Antibody variants against an ArsR family transcriptional regulator

The target, a bacterial ArsR family transcriptional regulator: MSQQTMKLLRECTPVFNILRDENRQEILMLLFDEGQMSVNQIADRLTLSRPAISHHLKHLLDAKVVTVQKSATVRYYNLSLEHSIVMLKRLIQSLESDQHNIAKN

The starting Fv, with VH and VL each numbered sequentially: VH: QVQLVQSGAEVKKPGASVKVSCKASGYTFTNYPMHWVRQAPGQGLEWMGRINELNGDTKYAPRLQDRVTMTRDTSTSTVYMELSSLRSEDTAVYYCARLLTLKPAYWGQGTTVTVSS VL: DVVMTQSPLSLPVTLGQPASISCKSSQSALERVGLASVNWFQQRPGQSPRRLIYWASKRDSGVPDRFSGSGSGTDFTLKISRVEAEDVGVYYCMQINKGIRTFGQGTRLEIK

Folding the sequences together gives this model.
């Protein structure tokens, strides 16, 4: 594995760690199905406290896998995977390059 | 007890519009989006769209987006679906439905709309 | 646009035997984000539809364990391990993609 690939893997590791949590996975699936949702709407479906949901959403927001928009007094969260997809594509491209270099010899 | 009560049957001519209402009770109206699904006689289900009752945001089926409008009135806990430029193929039973991942689904009783000349 | 193709469209089954219904999507349920958001619905004669399965394989509340869902990508399956008389009706798959819901054409299950 090249130094470039190892660097990209380390850069992706925080995203993988955030996404492995089962509650955060379900939050992402809800946002995929329902579109934008408030903290209360998510908490109601998962039967978790509002503070627990807010904590998970903060992690997802910091990892750039969701966005937040305020409308009137309510914060709505949306799924946003563009950043994560770009990071994963760079890792895959680097792995493909490594594979090609092995085949050269 | 969750209840979704729809307005009564309608008979319309081609080119007219129809507006079906769905009054919700037994839950916090603004926490749960409302969906509309129709079923033509002897045919399958067709999703028409949904409305987020809290902010009024809508998503429509691409096939219908030029003709369908969904609105809500939070003071009466009522959702409306309006379909314009009616055609004979719009003859169907129209359902409102509370469809939630991880929570029980509820359906209205259905509203028959007949489009005939 | 997504098209959901069910097979078979008509499914006569002997009481107590298994049944299997297939649903194929014209676009992968994993197309953009790798999530499989497929639901299964049952509509008994003269009744409103009832959801059986969500997220491809999760049973909805109150659904008997003889119903199971599986699949990923473009191919999804609903199985009934032992068909009972009350299972007569039309079964629909539905995919959610970019907020759009698309139903399959339905499979009529009958006791032969």
């Amino acid at each position: 594995m090249s130094q470039q690939t190892m660097k990209l893997l380390r850069e992706c590791t925080p995203v993988f760690n955030i996404l492995r949590d089962e509650n955060r996975q379900e939050i992402l699936m809800l946002l995929f199905d329902e579109g934008q949702m408030s903290v209360n709407q998510i908490a109601d479906r998962l039967t978790l406290s509002r503070p627990a949901i807010s904590h998970h959403l903060k992690h997802l927001l910091d990892a750039k896998v969701v966005t937040v928009q305020k409308s009137a007094t309510v914060r709505y969260y949306n799924l946003s995977l563009e950043h994560s997809i770009v990071m994963l594509k760079r890792l895959i491209q680097s792995l493909e390059s490594d594979q090609h270099n092995i085949a050269k010899n | 007890q969750v209840q979704l009560v729809q307005s009564g049957a309608e008979v319309k001519k081609p080119g007219a519009s129809v507006k079906v209402s769905c009054k919700a009770s037994g839950y916090t109206f603004t926490n749960y989006p409302m969906h509309w699904v129709r079923q033509a006689p002897g045919q399958g289900l067709e999703w028409m769209g949904r409305i987020n009752e809290l902010n009024g945001d809508t998503k429509y089926a691409p096939r219908l987006q030029d003709r369908v409008t969904m609105t809500r009135d939070t003071s009466t806990s009522t959702v409306y679906m309006e379909l314009s430029s009616l055609r004979s193929e719009d003859t169907a039973v129209y359902y409102c439905a509370r469809l939630l991942t991880l929570k029980p689904a509820y359906w209205g009783q259905g509203t028959t709309v007949t489009v005939s000349s | 646009d997504v098209v959901m193709t069910q097979s078979p469209l008509s499914l006569p089954v002997t009481l107590g035997q298994p049944a299997s219904i297939s649903c194929k999507s014209s676009q992968s349920a994993l197309e953009r984000v790798g999530l499989a958001s497929v639901n299964w619905f049952q509509q008994r004669p003269g009744q409103s539809p009832r959801r059986l399965i969500y997220w491809a394989s999760k049973r909805d509340s109150g659904v008997p364990d003889r119903f199971s869902g599986s699949g990923s990508g473009t191919d999804f399956t609903l199985k009934i391990s032992r068909v009972e008389a009350e299972d007569v009706g039309v079964y629909y798959c539905m995919q959610i993609n970019k907020g759009i819901r698309t139903f399959g054409q339905g499979t009529r299950l009958e006791i032969k």

All structures and binding outcomes here were computed, not measured.

In round 1, VH T101P in CDR-H3 was predicted to make binding far weaker than in the starting design. Threonine had packed against target L30 and hydrogen-bonded to target D33 and, through its backbone, E34. Proline lacks both a hydroxyl and a backbone NH, which may have mattered in this setting, but the variant could not be placed reliably.

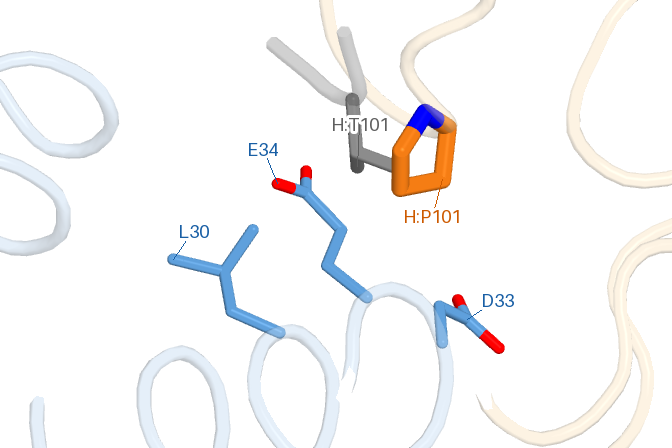
VH T101P near target L30, D33 and E34, with the old side chain gray, the new one orange and target residues blue. In every panel, a dashed line is a polar contact in that particular model; the text goes by what most predictions agree on, which may be fewer bonds.

Round 2, VL A36M in CDR-L1, left the modelled interface about as stable as before and was not kept. Alanine had grazed target M29, and methionine found no lasting partner despite its length, although some VH contacts shifted.

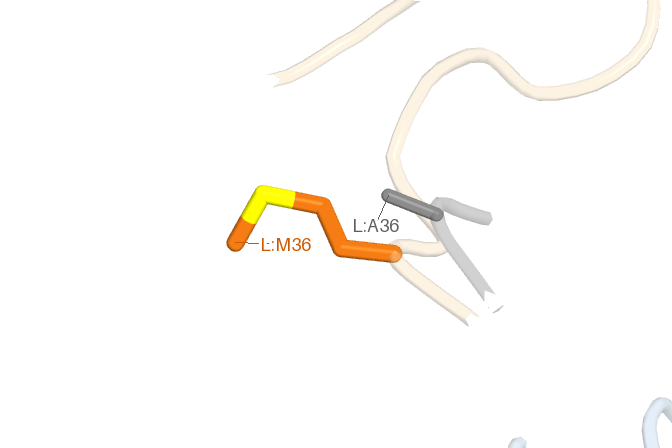
VL A36M, with no target residue close enough to draw.

In round 3, VH N31Y and VH N55L were expected to lower affinity. VH N31 in CDR-H1 had made a backbone hydrogen bond to target Q41, while VH N55 in CDR-H2 only brushed target Q36. Without a dependable pose, the cause remained unclear.

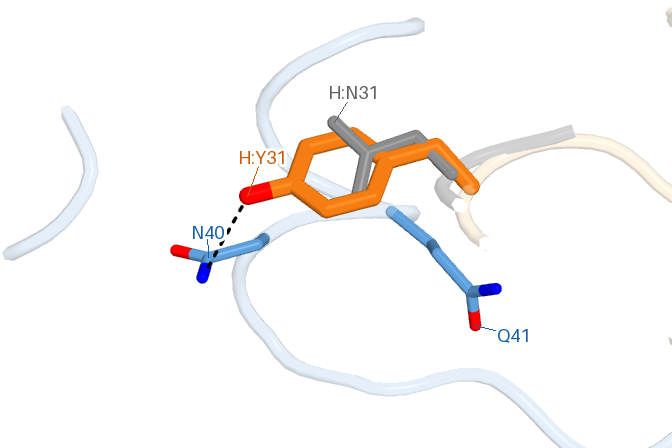
VH N31Y near target N40 and Q41.

Round 4, VH P33D with VH K103Y, was computed to be strongly affinity-reducing. VH K103 in CDR-H3 had lain against target D44 and R45, hydrogen-bonding to the D44 backbone, while VH P33 skimmed target E34 and R45. The new pose was uncertain, but removing positive charge and adding negative charge near acidic residues may have hurt.

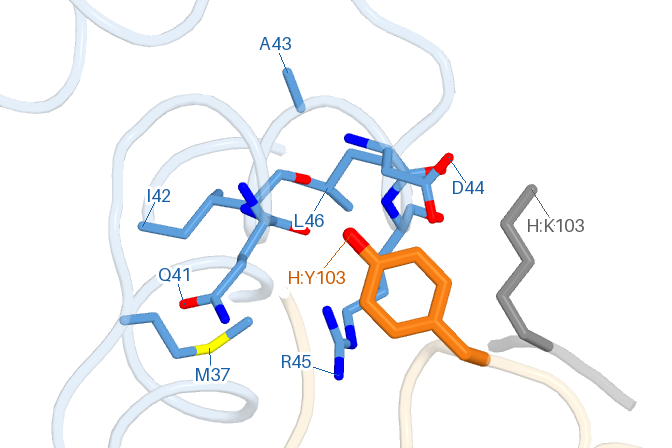
VH K103Y laid onto the earlier pose, near target Q41, D44 and R45.

For round 5, VH N55L with VH K103S, the prediction was a loss of binding. Serine was probably too short to replace lysine against target D44 and R45, though no trustworthy pose emerged and neither mutation was isolated.

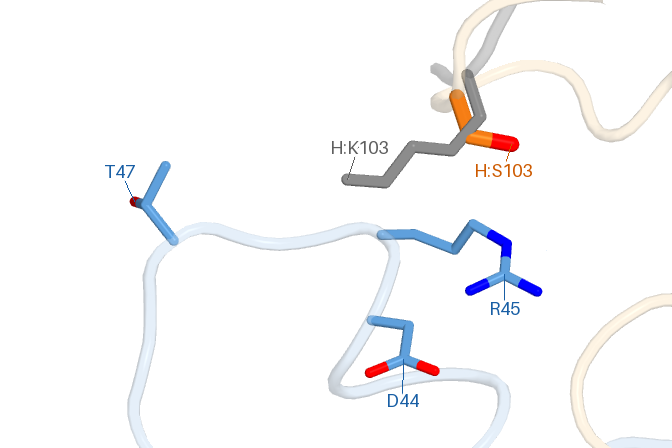
VH K103S near target D44, R45 and T47.

In round 6, VL W55D with VL R101Y was predicted to bind far less tightly. The CDR-L2 tryptophan had covered target E26 and M29 and hydrogen-bonded to D33. The CDR-L3 arginine had bonded to the target D33 backbone and formed a salt bridge with E34. The variant's placement was unresolved, but a more negative surface plausibly suited this acidic stretch poorly.

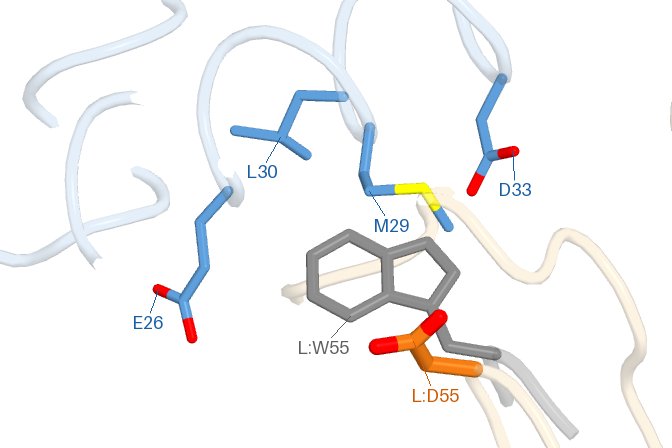
VL W55D laid onto the earlier pose, near target E26, M29, L30 and D33.

After round 7, VH T101P with VL A36S, the modelled interface was far less stable. No reliable pose showed what became of the contacts with target L30, D33 and E34, but the proline alone had sufficed for a large loss in round 1.

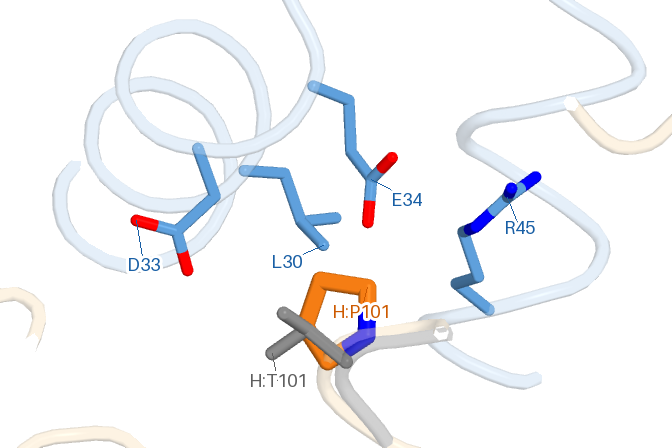
VH T101P laid onto the earlier pose, near target L30, D33, E34 and R45.

In round 8, VL R32L in CDR-L1 was expected to raise affinity, and it replaced the start as the best design so far. Arginine had held no steady contact, whereas leucine settled against target Q25, L28 and M29. Burying this largely nonpolar helical patch probably explained the gain.

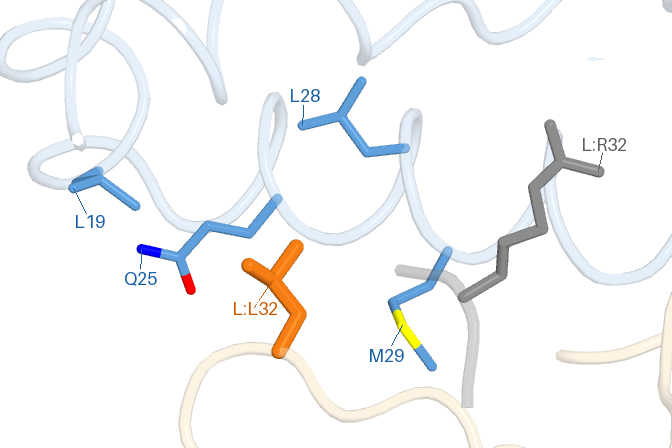
VL R32L, the old binder laid onto the new pose, near target L19, Q25, L28 and M29.

Round 9, VH T101N with VH K103N, was computed to be strongly affinity-reducing against that design. Threonine had engaged target L30 and D33, and lysine target D44 and R45. Asparagine may have replaced their packing poorly, but the pose was too uncertain to tell.

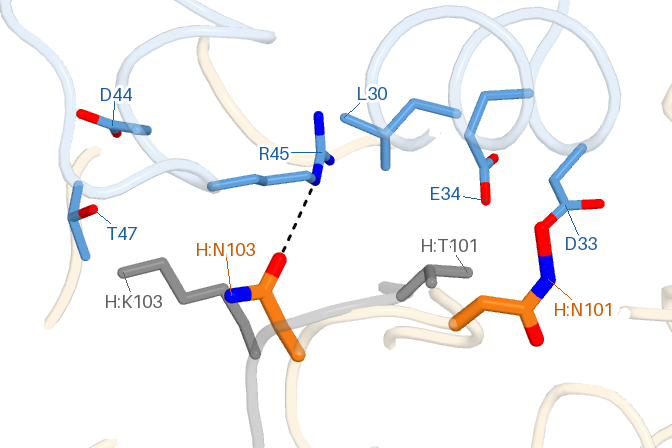
VH T101N and VH K103N near target L30, D33, D44 and R45.

For round 10, VH L99Y with VL L32Q, the prediction was a large loss. VH position 99 only grazed target E34 either way. The glutamine kept target Q25 but lost L28 and M29, and VL W55 left target L30. This fitted a nonpolar preference at VL position 32, though the tyrosine may have contributed.

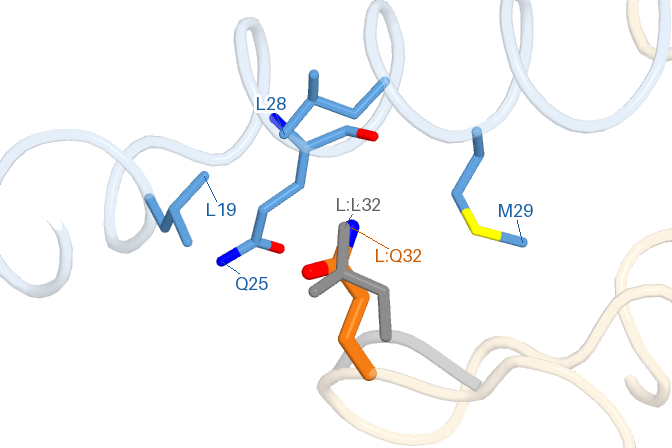
VL L32Q near target L19, Q25, L28 and M29.

In round 11, VL N97F in CDR-L3 was predicted to bind about as tightly as the best design so far, and was set aside. Asparagine had brushed target F32, and phenylalanine made no persistent contact, so a nearby ring did not guarantee stacking.

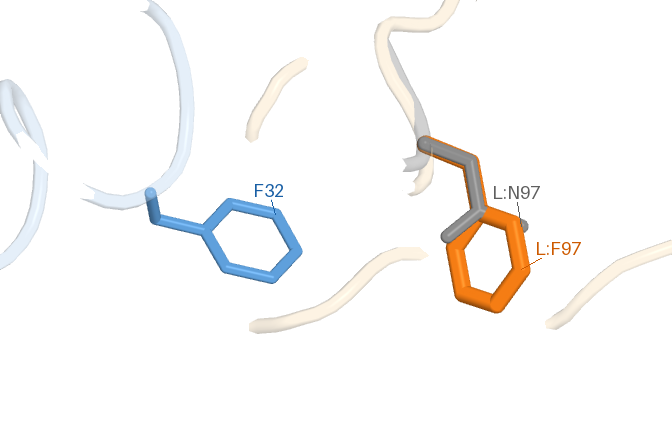
VL N97F near target F32.

After round 12, VH N31V, the modelled interface was about equally stable, and the mutation was not kept. This position's backbone hydrogen bond, which needs no particular side chain, moved from target R45 to Q41. VH K103 gained a salt bridge with target D44, perhaps offsetting VH T101's lost bond to target D33.

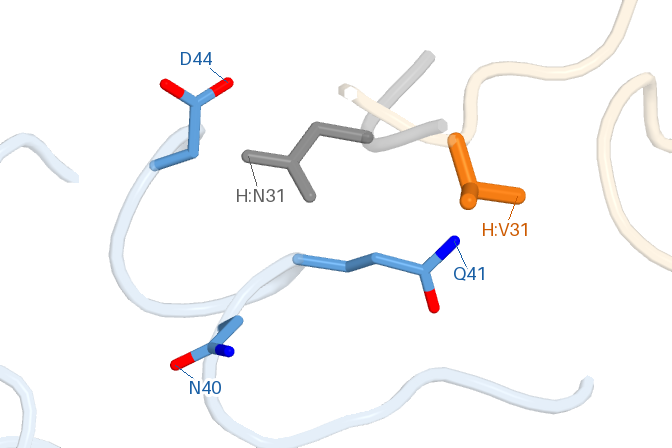
VH N31V near target N40, Q41 and D44.

In round 13, VL L30T and VL L32Y were expected to lower affinity. Threonine still met target F32, but VL S37 no longer did. Tyrosine reached target L19 and bonded to its backbone while giving up target L28. Poorer nonpolar packing may have outweighed the added bond.

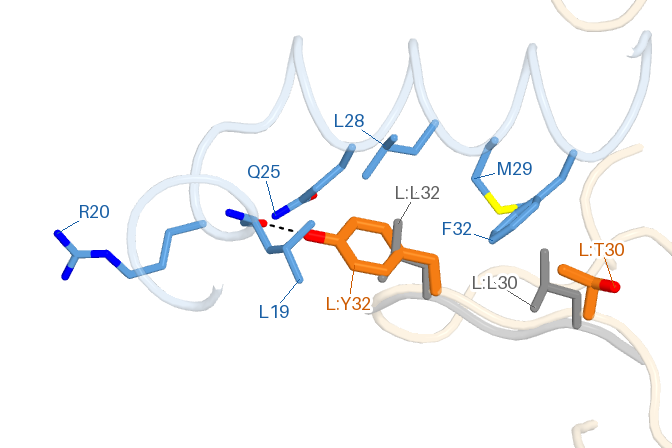
VL L32Y and VL L30T near target L19, Q25, L28, M29 and F32.

Round 14, VH P33F with VL K58R, was computed to be affinity-enhancing, and both were carried forward. The old residues had scarcely reached the target. Now the CDR-H1 phenylalanine rested on target E34 and M37, the CDR-L2 arginine formed salt bridges with target E22 and E26, and VH R50 bonded to the target E34 backbone. Either mutation, or both, could have been responsible.

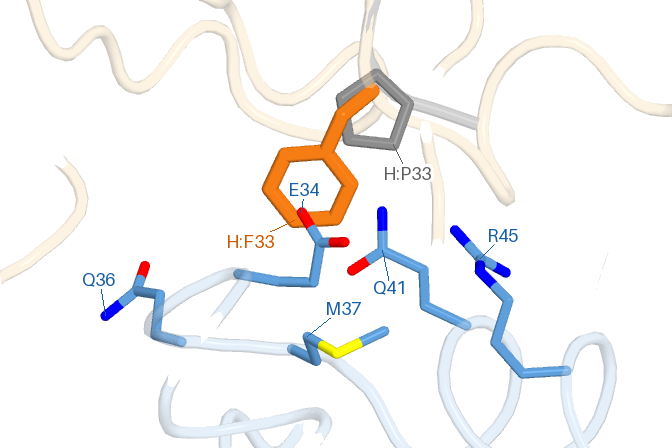
VH P33F near target E34, M37, Q41 and R45.

For round 15, VH T101P with VL L30F, the prediction was a gain, giving a new best design so far. Leucine had packed only against target F32, whereas phenylalanine also reached target M29, L79 and L81. Proline rested on target L30. Unlike in rounds 1 and 7, the threonine it replaced had only glancing contacts, so there may have been less to lose. Neither mutation was isolated on this background.

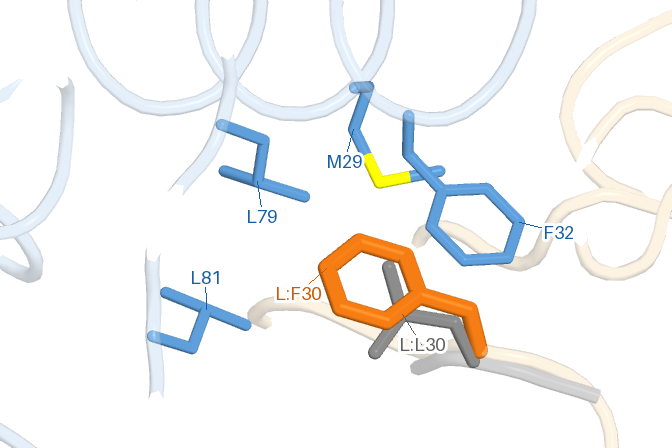
VL L30F near target M29, F32, L79 and L81.

In round 16, VH N52T with VL N97W was predicted to bind about as tightly as before and was not kept. The CDR-H2 threonine lost asparagine's hydrogen bond to target Q41, and nearby VH packing thinned. Tryptophan packed against target F32, possibly compensating.

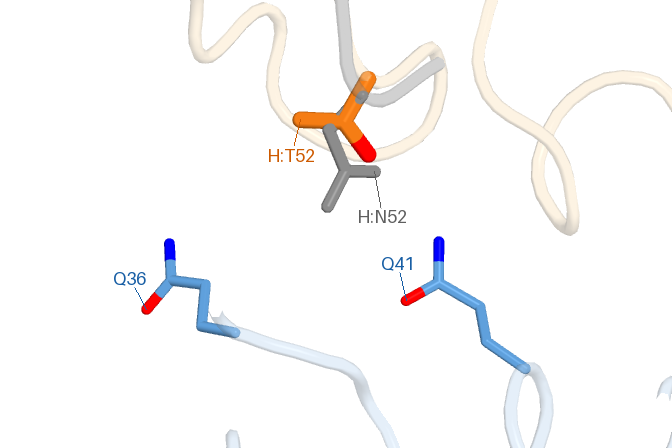
VH N52T near target Q36 and Q41.

After round 17, VL F30V with VL W55F, the modelled interface was less stable. Valine retained only target F32. Phenylalanine, smaller than tryptophan and lacking its NH, kept target M29 but lost E26, L30 and the hydrogen bond to D33. Both reductions in size plausibly contributed.

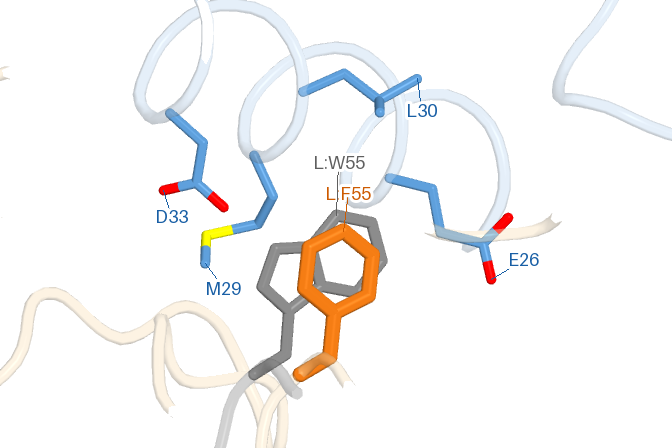
VL W55F near target E26, M29, L30 and D33.

In round 18, VH R50S and VH P101V were expected to leave affinity about intact, and neither was kept. Serine lost the bond to the target E34 backbone, and valine only skimmed target L30 and R45. CDR-H3 also lost contacts with target D44 and L46, but new ones, including VH D57's hydrogen bond to target Q36, may have compensated.

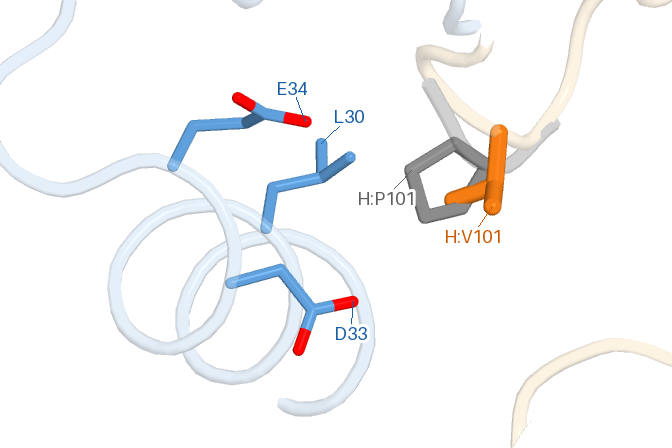
VH P101V near target L30, D33 and E34.

The best design overall came from round 15. It carried VH P33F and T101P with VL L30F, R32L and K58R, and was predicted to bind far better than the start, through a confidently modelled interface.

Its sequence: VH: QVQLVQSGAEVKKPGASVKVSCKASGYTFTNYFMHWVRQAPGQGLEWMGRINELNGDTKYAPRLQDRVTMTRDTSTSTVYMELSSLRSEDTAVYYCARLLPLKPAYWGQGTTVTVSS VL: DVVMTQSPLSLPVTLGQPASISCKSSQSAFELVGLASVNWFQQRPGQSPRRLIYWASRRDSGVPDRFSGSGSGTDFTLKISRVEAEDVGVYYCMQINKGIRTFGQGTRLEIK

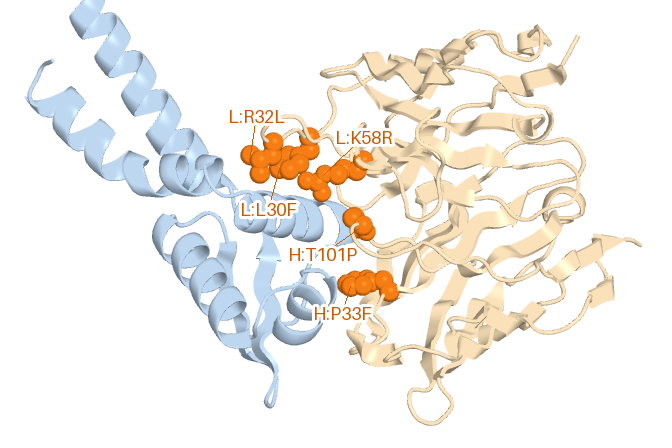
The final complex, with the target pale blue, the binder pale orange and side chains that differ from the start as orange spheres.

The predictions favored nonpolar CDR-L1 side chains over the target's hydrophobic patch: leucine at VL 32 against target L28 and M29, the only gain isolated to one mutation, and phenylalanine at VL 30 against target F32, L79 and L81. Along the target's acidic helix, they favored donors and positive charge, with VL W55 at target D33, VL R101 at target E34 and VL R58 at target E22 and E26. They also favored an aromatic VH 33 over target M37 and a long, basic VH K103 beside target D44, although the evidence for all but VL 32 came from paired mutations.

VH 101 depended on context, with threonine favored early and proline or valine tolerated later, while VL 36 and VL 97 offered little. The predictions disfavored variants that made VL 30 or VL 32 more polar, shrank VL F30 and W55, or removed positive charge facing the target's acidic residues.